# Nanobody design against Symbiodinium NSFL1 cofactor p47

Target, p47 (possibly a single domain): MVRFLYAGFPALFLAEVARCTDSVAFARAVDATKPKTKIQIRFHDGTRKAQEFNEDHTVGDLRAFCAQCVGGQAMTIMGGFPPKPIADDQLTLKDAGLLNAAVTVKPA

Starting nanobody: DVQLQASGGGSVQAGGSLRLSCVASQNIYDFSVMGWYRQVPGSQRERVALINDRGTSYAGSVEGRFTISRDNAKNSIYLQMNNLKPEDSAVYYCRALGYGSYWGQGTQVTVSS

Modelled complex:
Amino acid sequence: MVRFLYAGFPALFLAEVARCTDSVAFARAVDATKPKTKIQIRFHDGTRKAQEFNEDHTVGDLRAFCAQCVGGQAMTIMGGFPPKPIADDQLTLKDAGLLNAAVTVKPA
Amino acid sequence: DVQLQASGGGSVQAGGSLRLSCVASQNIYDFSVMGWYRQVPGSQRERVALINDRGTSYAGSVEGRFTISRDNAKNSIYLQMNNLKPEDSAVYYCRALGYGSYWGQGTQVTVSS
Repeated sequence: MVRFLYAGFPALFLAEVARCTDSVAFARAVDATKPKTKIQIRFHDGTRKAQEFNEDHTVGDLRAFCAQCVGGQAMTIMGGFPPKPIADDQLTLKDAGLLNAAVTVKPA
Repeated sequence: DVQLQASGGGSVQAGGSLRLSCVASQNIYDFSVMGWYRQVPGSQRERVALINDRGTSYAGSVEGRFTISRDNAKNSIYLQMNNLKPEDSAVYYCRALGYGSYWGQGTQVTVSS
């Protein structure tokens, strides 16, 4: 899905949105034959993105996707209500309690 | 400075039961995930059971026999282990995840034939 907007938009806005929509090559592709989940991601600049993953994707996969959206800036993944940090990139999204969840991405 | 104190290990014959306890030094509501791992000498630590705000998960080898639970008032999690088998013998470690990953000292479980 391409989310790039036409050339008349401010460069900063286009860069952030375009990186989120263009960060395809380095994430493990969603496998349509496995259980899927949708995660609502809130970035610290107020940008929101719903992104589909497999349930056996990891917190590290989620972090890599988010890093593409924020230009590689170090970040903390906060999940649940209230939001709590999750310091293990090897956990699956299922084991981390993030299936169909909202997450907040904060600068590290 | 999170401390986790695991207890309840011991020796039991196959088919028996044990209950492990893990007491945290702080409010366990603040952790995103808590759980139990186990390790036999020469192997990597393996996930046994995890608990988070959405529910629980188990390794396939223990599902139906082990139950993880949480008591926020006692800052504790528990692992009820039923129908124990010799292959369940290991050192069991309690773990908590927050801003870091924290481990208890472990408790030995030995299941004899």

The site spans the target's Gly80–Asp88 loop, Leu91, the helical Lys94–Ala96 and the following loop through Ala101, with Thr76 on a strand. All structures and outcomes here are computed, not measured.

Both chains are numbered sequentially, without antibody numbering. Every change is in the binder, and each mutant is built on and compared with the reference, the best design so far.

## 1. D30S+S101L

How does the starting design respond to D30S+S101L, in CDR1 and CDR3?

Prediction: The mutant ranks far worse. Binder Asp30 and Ser101 only graze target Lys84 and Ala87, respectively, and the mutant cannot be placed reliably. Such marginal contacts do not explain the drop.

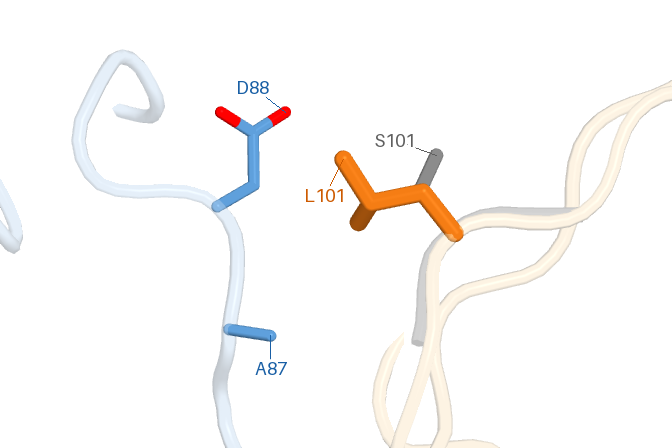
S101L near target Ala87 and Asp88, with the old side chain gray, the new one orange and target residues blue. Only one of the repeated predictions is pictured each time, with dashes for its possible hydrogen bonds; a bond that most other predictions lack is treated as absent in the text.

## 2. D53Q+S101W

What follows from D53Q+S101W, in CDR2 and CDR3?

Prediction: This pair also ranks far worse, with no dependable binding mode. Neutral glutamine cannot keep binder Asp53's salt bridge to target Lys84. Both mutants that enlarge binder Ser101 fare badly, so bulk there may be unwelcome, though neither isolates it.

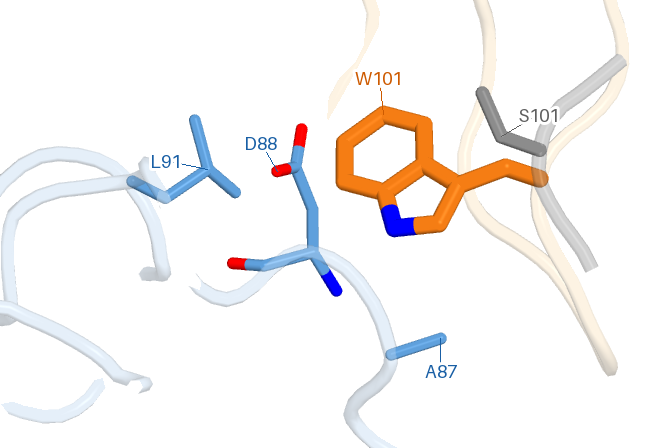
S101W beside target Ala87, Asp88 and Leu91.

## 3. D53W+G98Y

What do two aromatics, D53W+G98Y, do in CDR2 and CDR3?

Prediction: The mutant ranks better and becomes the reference. Binder Trp53 gives up the salt bridge to lie against target Gly80 and Phe81 and hydrogen-bond to the target's Gly97 backbone. Binder Tyr98 rests on target Pro85, replacing glycine's backbone hydrogen bond with target Ala87. Binder Val33 and Leu97 lose their packing against target Ala96 and Leu91, respectively. The new ring contacts plausibly outweigh these losses.

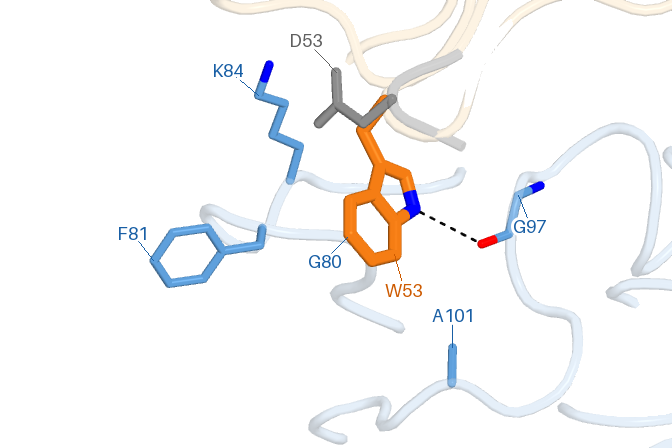
D53W among target Gly80, Phe81, Lys84 and Gly97.

## 4. S32T+N52Q

How does S32T+N52Q, in CDR1 and CDR2, compare?

Prediction: It ranks far worse, and its placement is uncertain. In the reference, binder Ser32 touches target Lys84 and hydrogen-bonds to the Pro85 backbone, while binder Asn52 bonds to the target's Asp95 backbone. Such bonds need precise geometry, which one extra carbon may upset.

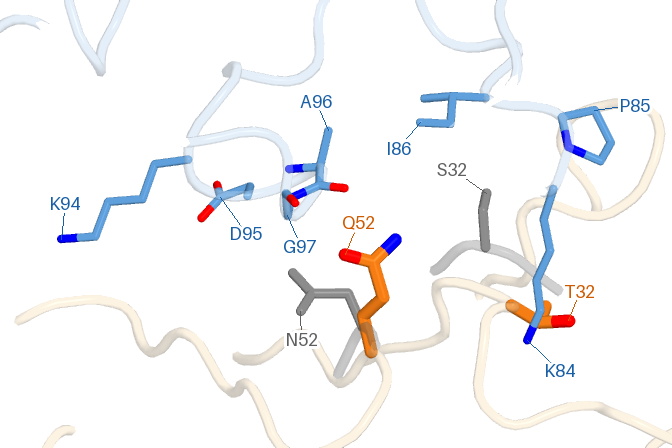
S32T+N52Q, overlaid on the reference pose, near target Lys84, Pro85 and Asp95.

## 5. W53S+L97K

What is the effect of W53S+L97K, in CDR2 and CDR3?

Prediction: The pair is expected to reduce affinity sharply, and no convincing complex emerges. Serine lacks binder Trp53's broad surface against target Gly80 and Phe81. Lysine puts a charge where binder Leu97 meets target Ile86, Ala87 and Asp88. Either could be responsible.

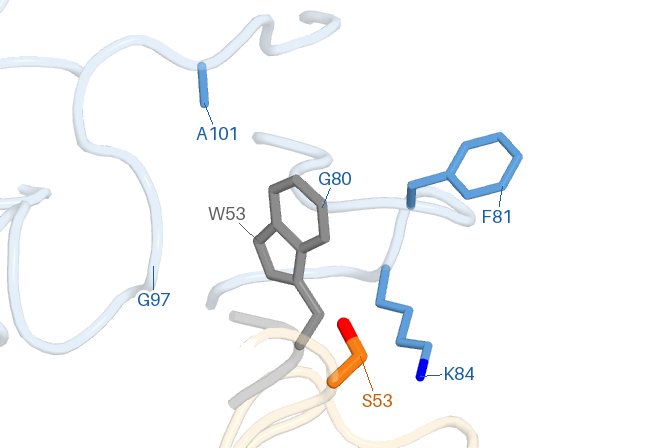
W53S, overlaid on the reference pose, near target Gly80, Phe81 and Gly97.

## 6. Y29E+F31M+Y98V

Where does Y29E+F31M+Y98V, in CDR1 and CDR3, rank?

Prediction: It ranks far worse. Binder Glu29 keeps the backbone hydrogen bond to target Lys84 but loses tyrosine's contact with Pro82. Binder Met31, like the phenylalanine, hardly reaches Lys84, and binder Val98 only skims target Pro85 and Ala87. Losing both ring–proline contacts without a replacement may contribute.

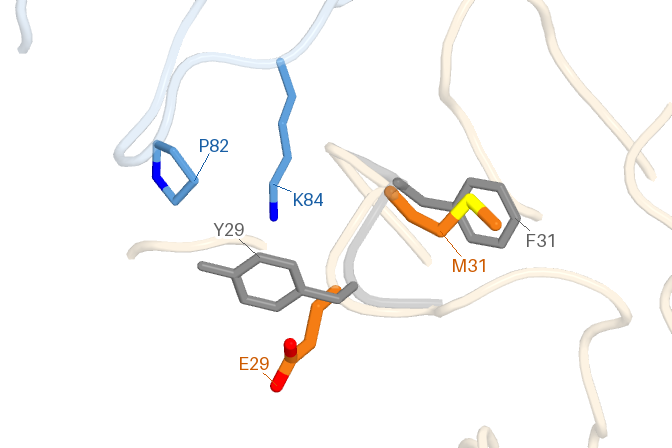
Y29E+F31M beside target Pro82 and Lys84.

## 7. F31Y+Y99R

How does F31Y+Y99R, in CDR1 and CDR3, fare?

Prediction: The mutant ranks far worse and has no trustworthy pose. Binder Phe31 is peripheral, whereas binder Tyr99 lies against target Pro85. Trading that ring for flexible, charged arginine is the likelier cause.

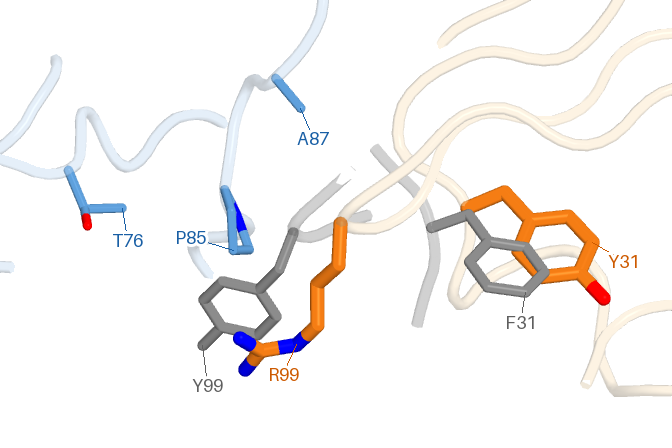
F31Y+Y99R, with target Thr76, Pro85 and Ala87.

## 8. Y29F+L97Q

What happens with Y29F+L97Q, in CDR1 and CDR3?

Prediction: This mutant ranks worse. Binder Phe29 preserves tyrosine's contacts with target Pro82 and Lys84. Binder Gln97 still touches target Asp88 and adds a hydrogen bond to its backbone, but leaves Ile86 and Ala87. Binder Val33 gains contact with target Leu91. Burying a flexible amide may cost more than its bond returns.

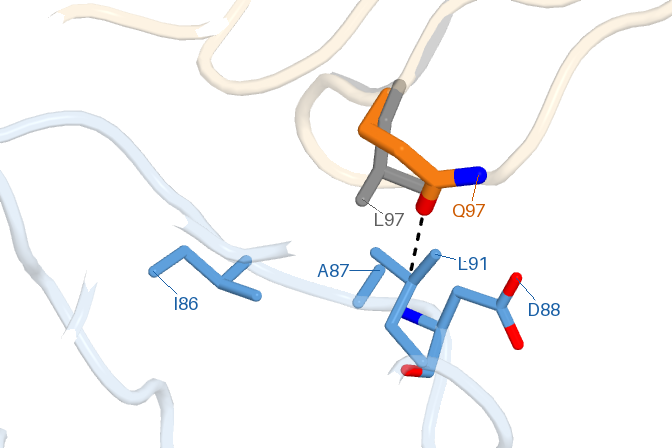
L97Q beside target Ile86, Ala87, Asp88 and Leu91.

## 9. L50Y+L97F

How do the rings of L50Y+L97F affect CDR2 and CDR3?

Prediction: A large reduction in affinity is expected. Binder Tyr50 keeps leucine's contact with target Asp95 and adds Leu91. Binder Phe97 also reaches Leu91 and stays on Asp88, but leaves Ile86 and Ala87, while binder Tyr98 comes off target Pro85. Two rings converging on Leu91 may displace CDR3.

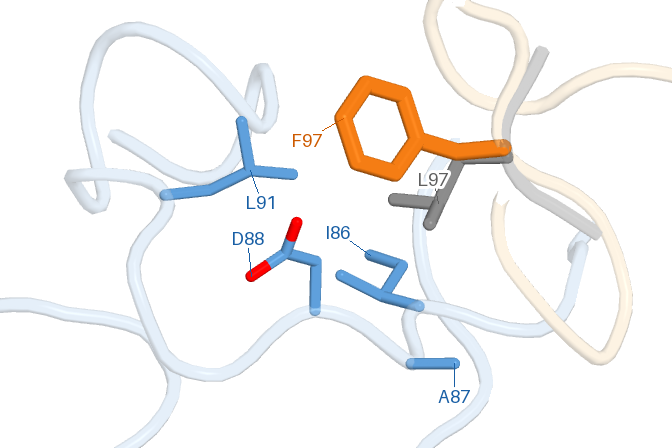
L97F beside target Ile86, Ala87, Asp88 and Leu91.

## 10. V33S+Y99F

What comes of V33S+Y99F, in CDR1 and CDR3?

Prediction: The result ranks far worse, with its binding mode unresolved. Binder Val33 only brushes target Leu91, Asp95 and Ala96, and phenylalanine retains the ring that binder Tyr99 sets against target Pro85. The contacts offer no clear explanation.

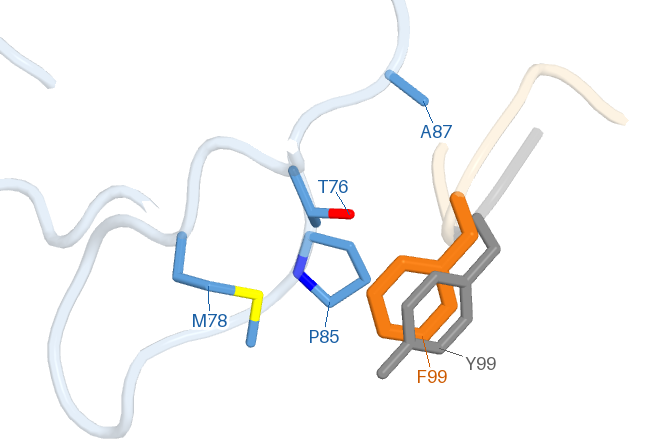
Y99F, overlaid on the reference pose, near target Thr76, Met78, Pro85 and Ala87.

## 11. S57T+Y98S

How does S57T+Y98S, in CDR2 and CDR3, measure up?

Prediction: Affinity is expected to be enhanced, and this mutant becomes the reference. Binder Thr57 keeps serine's hydrogen bond to target Asp95 and adds packing, presumably through its methyl group. Binder Ser98 gives up target Pro85 but restores the backbone-to-backbone bond with Ala87. Binder Trp53 replaces Arg54 in packing against target Gly97, and Arg54 gains a bond to the target's Asn100 backbone. Either change could drive the gain.

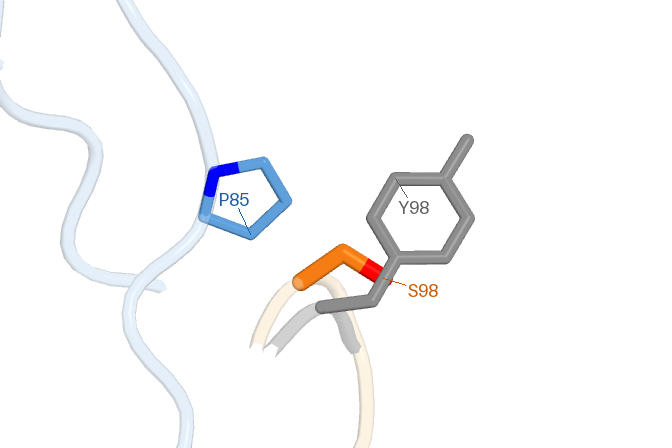
Y98S next to target Pro85.

## 12. R54D+S98Y

What does R54D+S98Y do in CDR2 and CDR3?

Prediction: It ranks far worse and cannot be positioned with confidence. Binder Arg54 hydrogen-bonds to the backbone of target Leu99 and Asn100, and short, acidic aspartate cannot donate such bonds. Tyrosine may forfeit binder Ser98's bond with target Ala87, but an earlier reference tolerates it, so suspicion falls mainly on R54D.

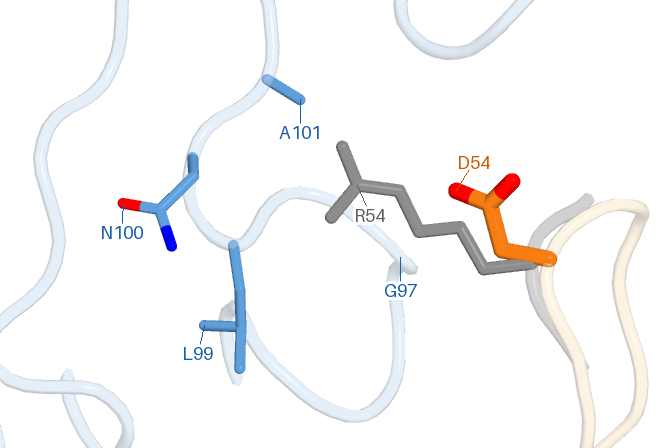
R54D, overlaid on the reference pose, near target Gly97, Leu99, Asn100 and Ala101.

## 13. W53Y+S98Y+G100E

Where does W53Y+S98Y+G100E, in CDR2 and CDR3, stand?

Prediction: The combination ranks worse. Binder Tyr53 retains target Gly80 but loses Phe81 and Gly97, including the hydrogen bond; binder Arg54 returns to Gly97. Binder Tyr98 again swaps the target Ala87 bond for Pro85 contact, and binder Glu100, like glycine, scarcely touches Ala87. Tyrosine appears an incomplete substitute for tryptophan.

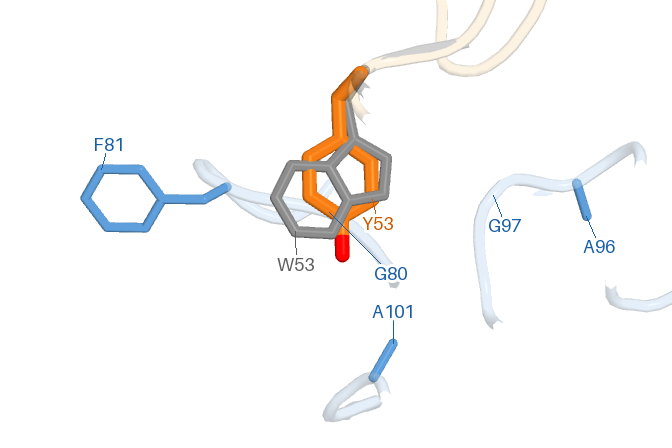
W53Y near target Gly80, Phe81 and Gly97.

## 14. Y29S+G100Y

What is the outcome of Y29S+G100Y, in CDR1 and CDR3?

Prediction: The ranking is about the same, and the reference stays. Binder Ser29 loses target Pro82 but keeps the backbone bond to Lys84. Binder Tyr100 remains marginal beside target Ala87, and binder Trp53 stops packing against target Gly97. The ring at binder position 29 seems dispensable, unless Tyr100 compensates.

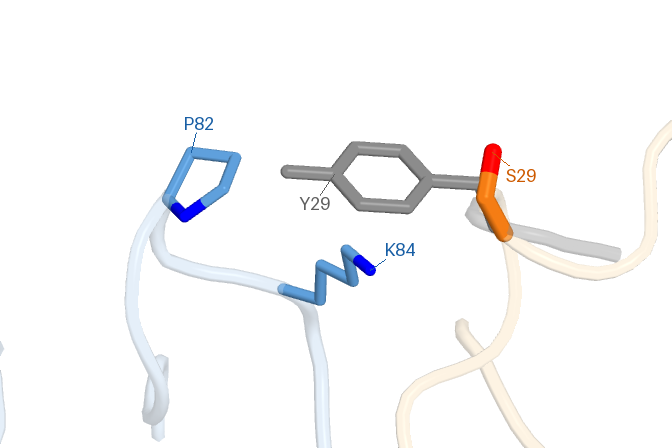
Y29S beside target Pro82 and Lys84.

## 15. R54L+T57L

How does CDR2 respond to R54L+T57L?

Prediction: The mutant ranks far worse, with no reliable complex. Leucine side chains cannot reproduce the hydrogen bonds from binder Arg54 to target Leu99 and Asn100, or from binder Thr57 to target Asp95. Leaving those polar groups unpartnered is probably costly.

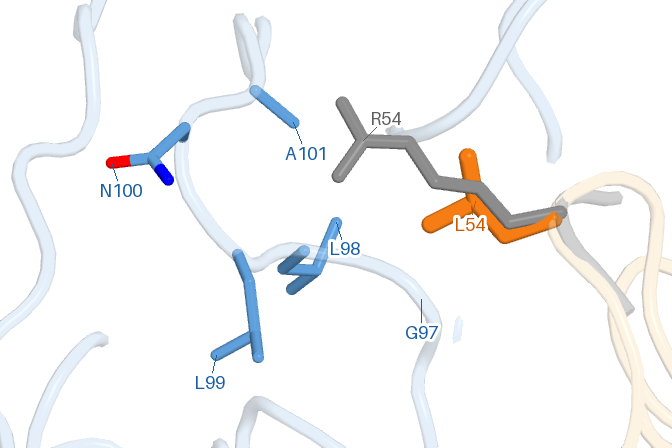
R54L, overlaid on the reference pose, near target Gly97, Leu99 and Asn100.

## 16. R95Y+L97T+G100D

What does R95Y+L97T+G100D do within CDR3?

Prediction: The mutant ranks better and becomes the reference. Binder Tyr95 replaces arginine's salt bridge to target Asp88 with a hydrogen bond, and lies against both Asp88 and Leu91. Binder Thr97 keeps only leucine's Asp88 contact, while binder Asp100 stays marginal near target Ala87. Binder Val33 gains target Leu91, and binder Arg54 loses its bond to target Asn100. Tyrosine may suit this partly acidic, partly hydrophobic patch, with compact threonine making room, but no change is isolated.

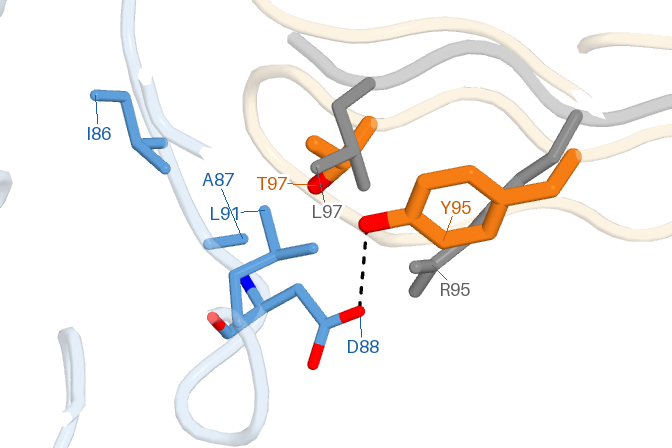
R95Y+L97T beside target Ile86, Ala87, Asp88 and Leu91.

## What this target wants from a binder

The best design is mutant 16, carrying D53W+S57T+R95Y+L97T+G100D+G98S relative to the start. It ranks far better than the starting design, and its predicted interface is confident.

Final sequence: DVQLQASGGGSVQAGGSLRLSCVASQNIYDFSVMGWYRQVPGSQRERVALINWRGTTYAGSVEGRFTISRDNAKNSIYLQMNNLKPEDSAVYYCYATSYDSYWGQGTQVTVSS

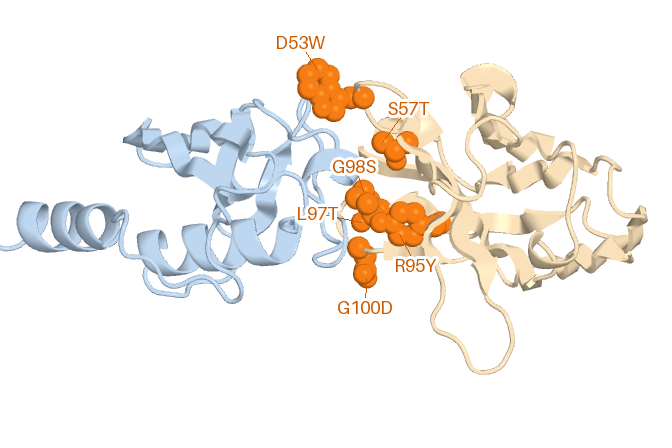
The final complex, with the target pale blue, the binder pale orange and side chains that differ from the start as orange spheres.

Because the changes come in groups, preferences at individual positions are inferences. In CDR2, the predictions favor a large aromatic, Trp53, against target Gly80, Phe81 and Gly97, and a long hydrogen-bond donor, Arg54, for the target's Leu99 backbone. They also favor surrounding target Asp95 with binder contacts: a salt bridge from framework Arg47, packing from Leu50, and hydrogen bonds from short, polar Asn52 and Thr57.

In CDR3, they favor binder Tyr95 across target Asp88 and Leu91, compact Thr97 beside it, small Ser98 pairing with the target's Ala87 backbone, and Tyr99 on target Pro85. In CDR1, binder Ser32 and the backbone of residue 29 hold target Pro85 and Lys84, and Val33 meets target Leu91. Binder side chains 29 and 100 appear more adaptable, and the starting salt bridges to target Lys84 and Asp88 seem replaceable.

The predictions disfavor mutants that replace binder Trp53, Arg54 or Tyr99, enlarge Ser32, Asn52 or Ser101, or put long polar or aromatic side chains at binder position 97.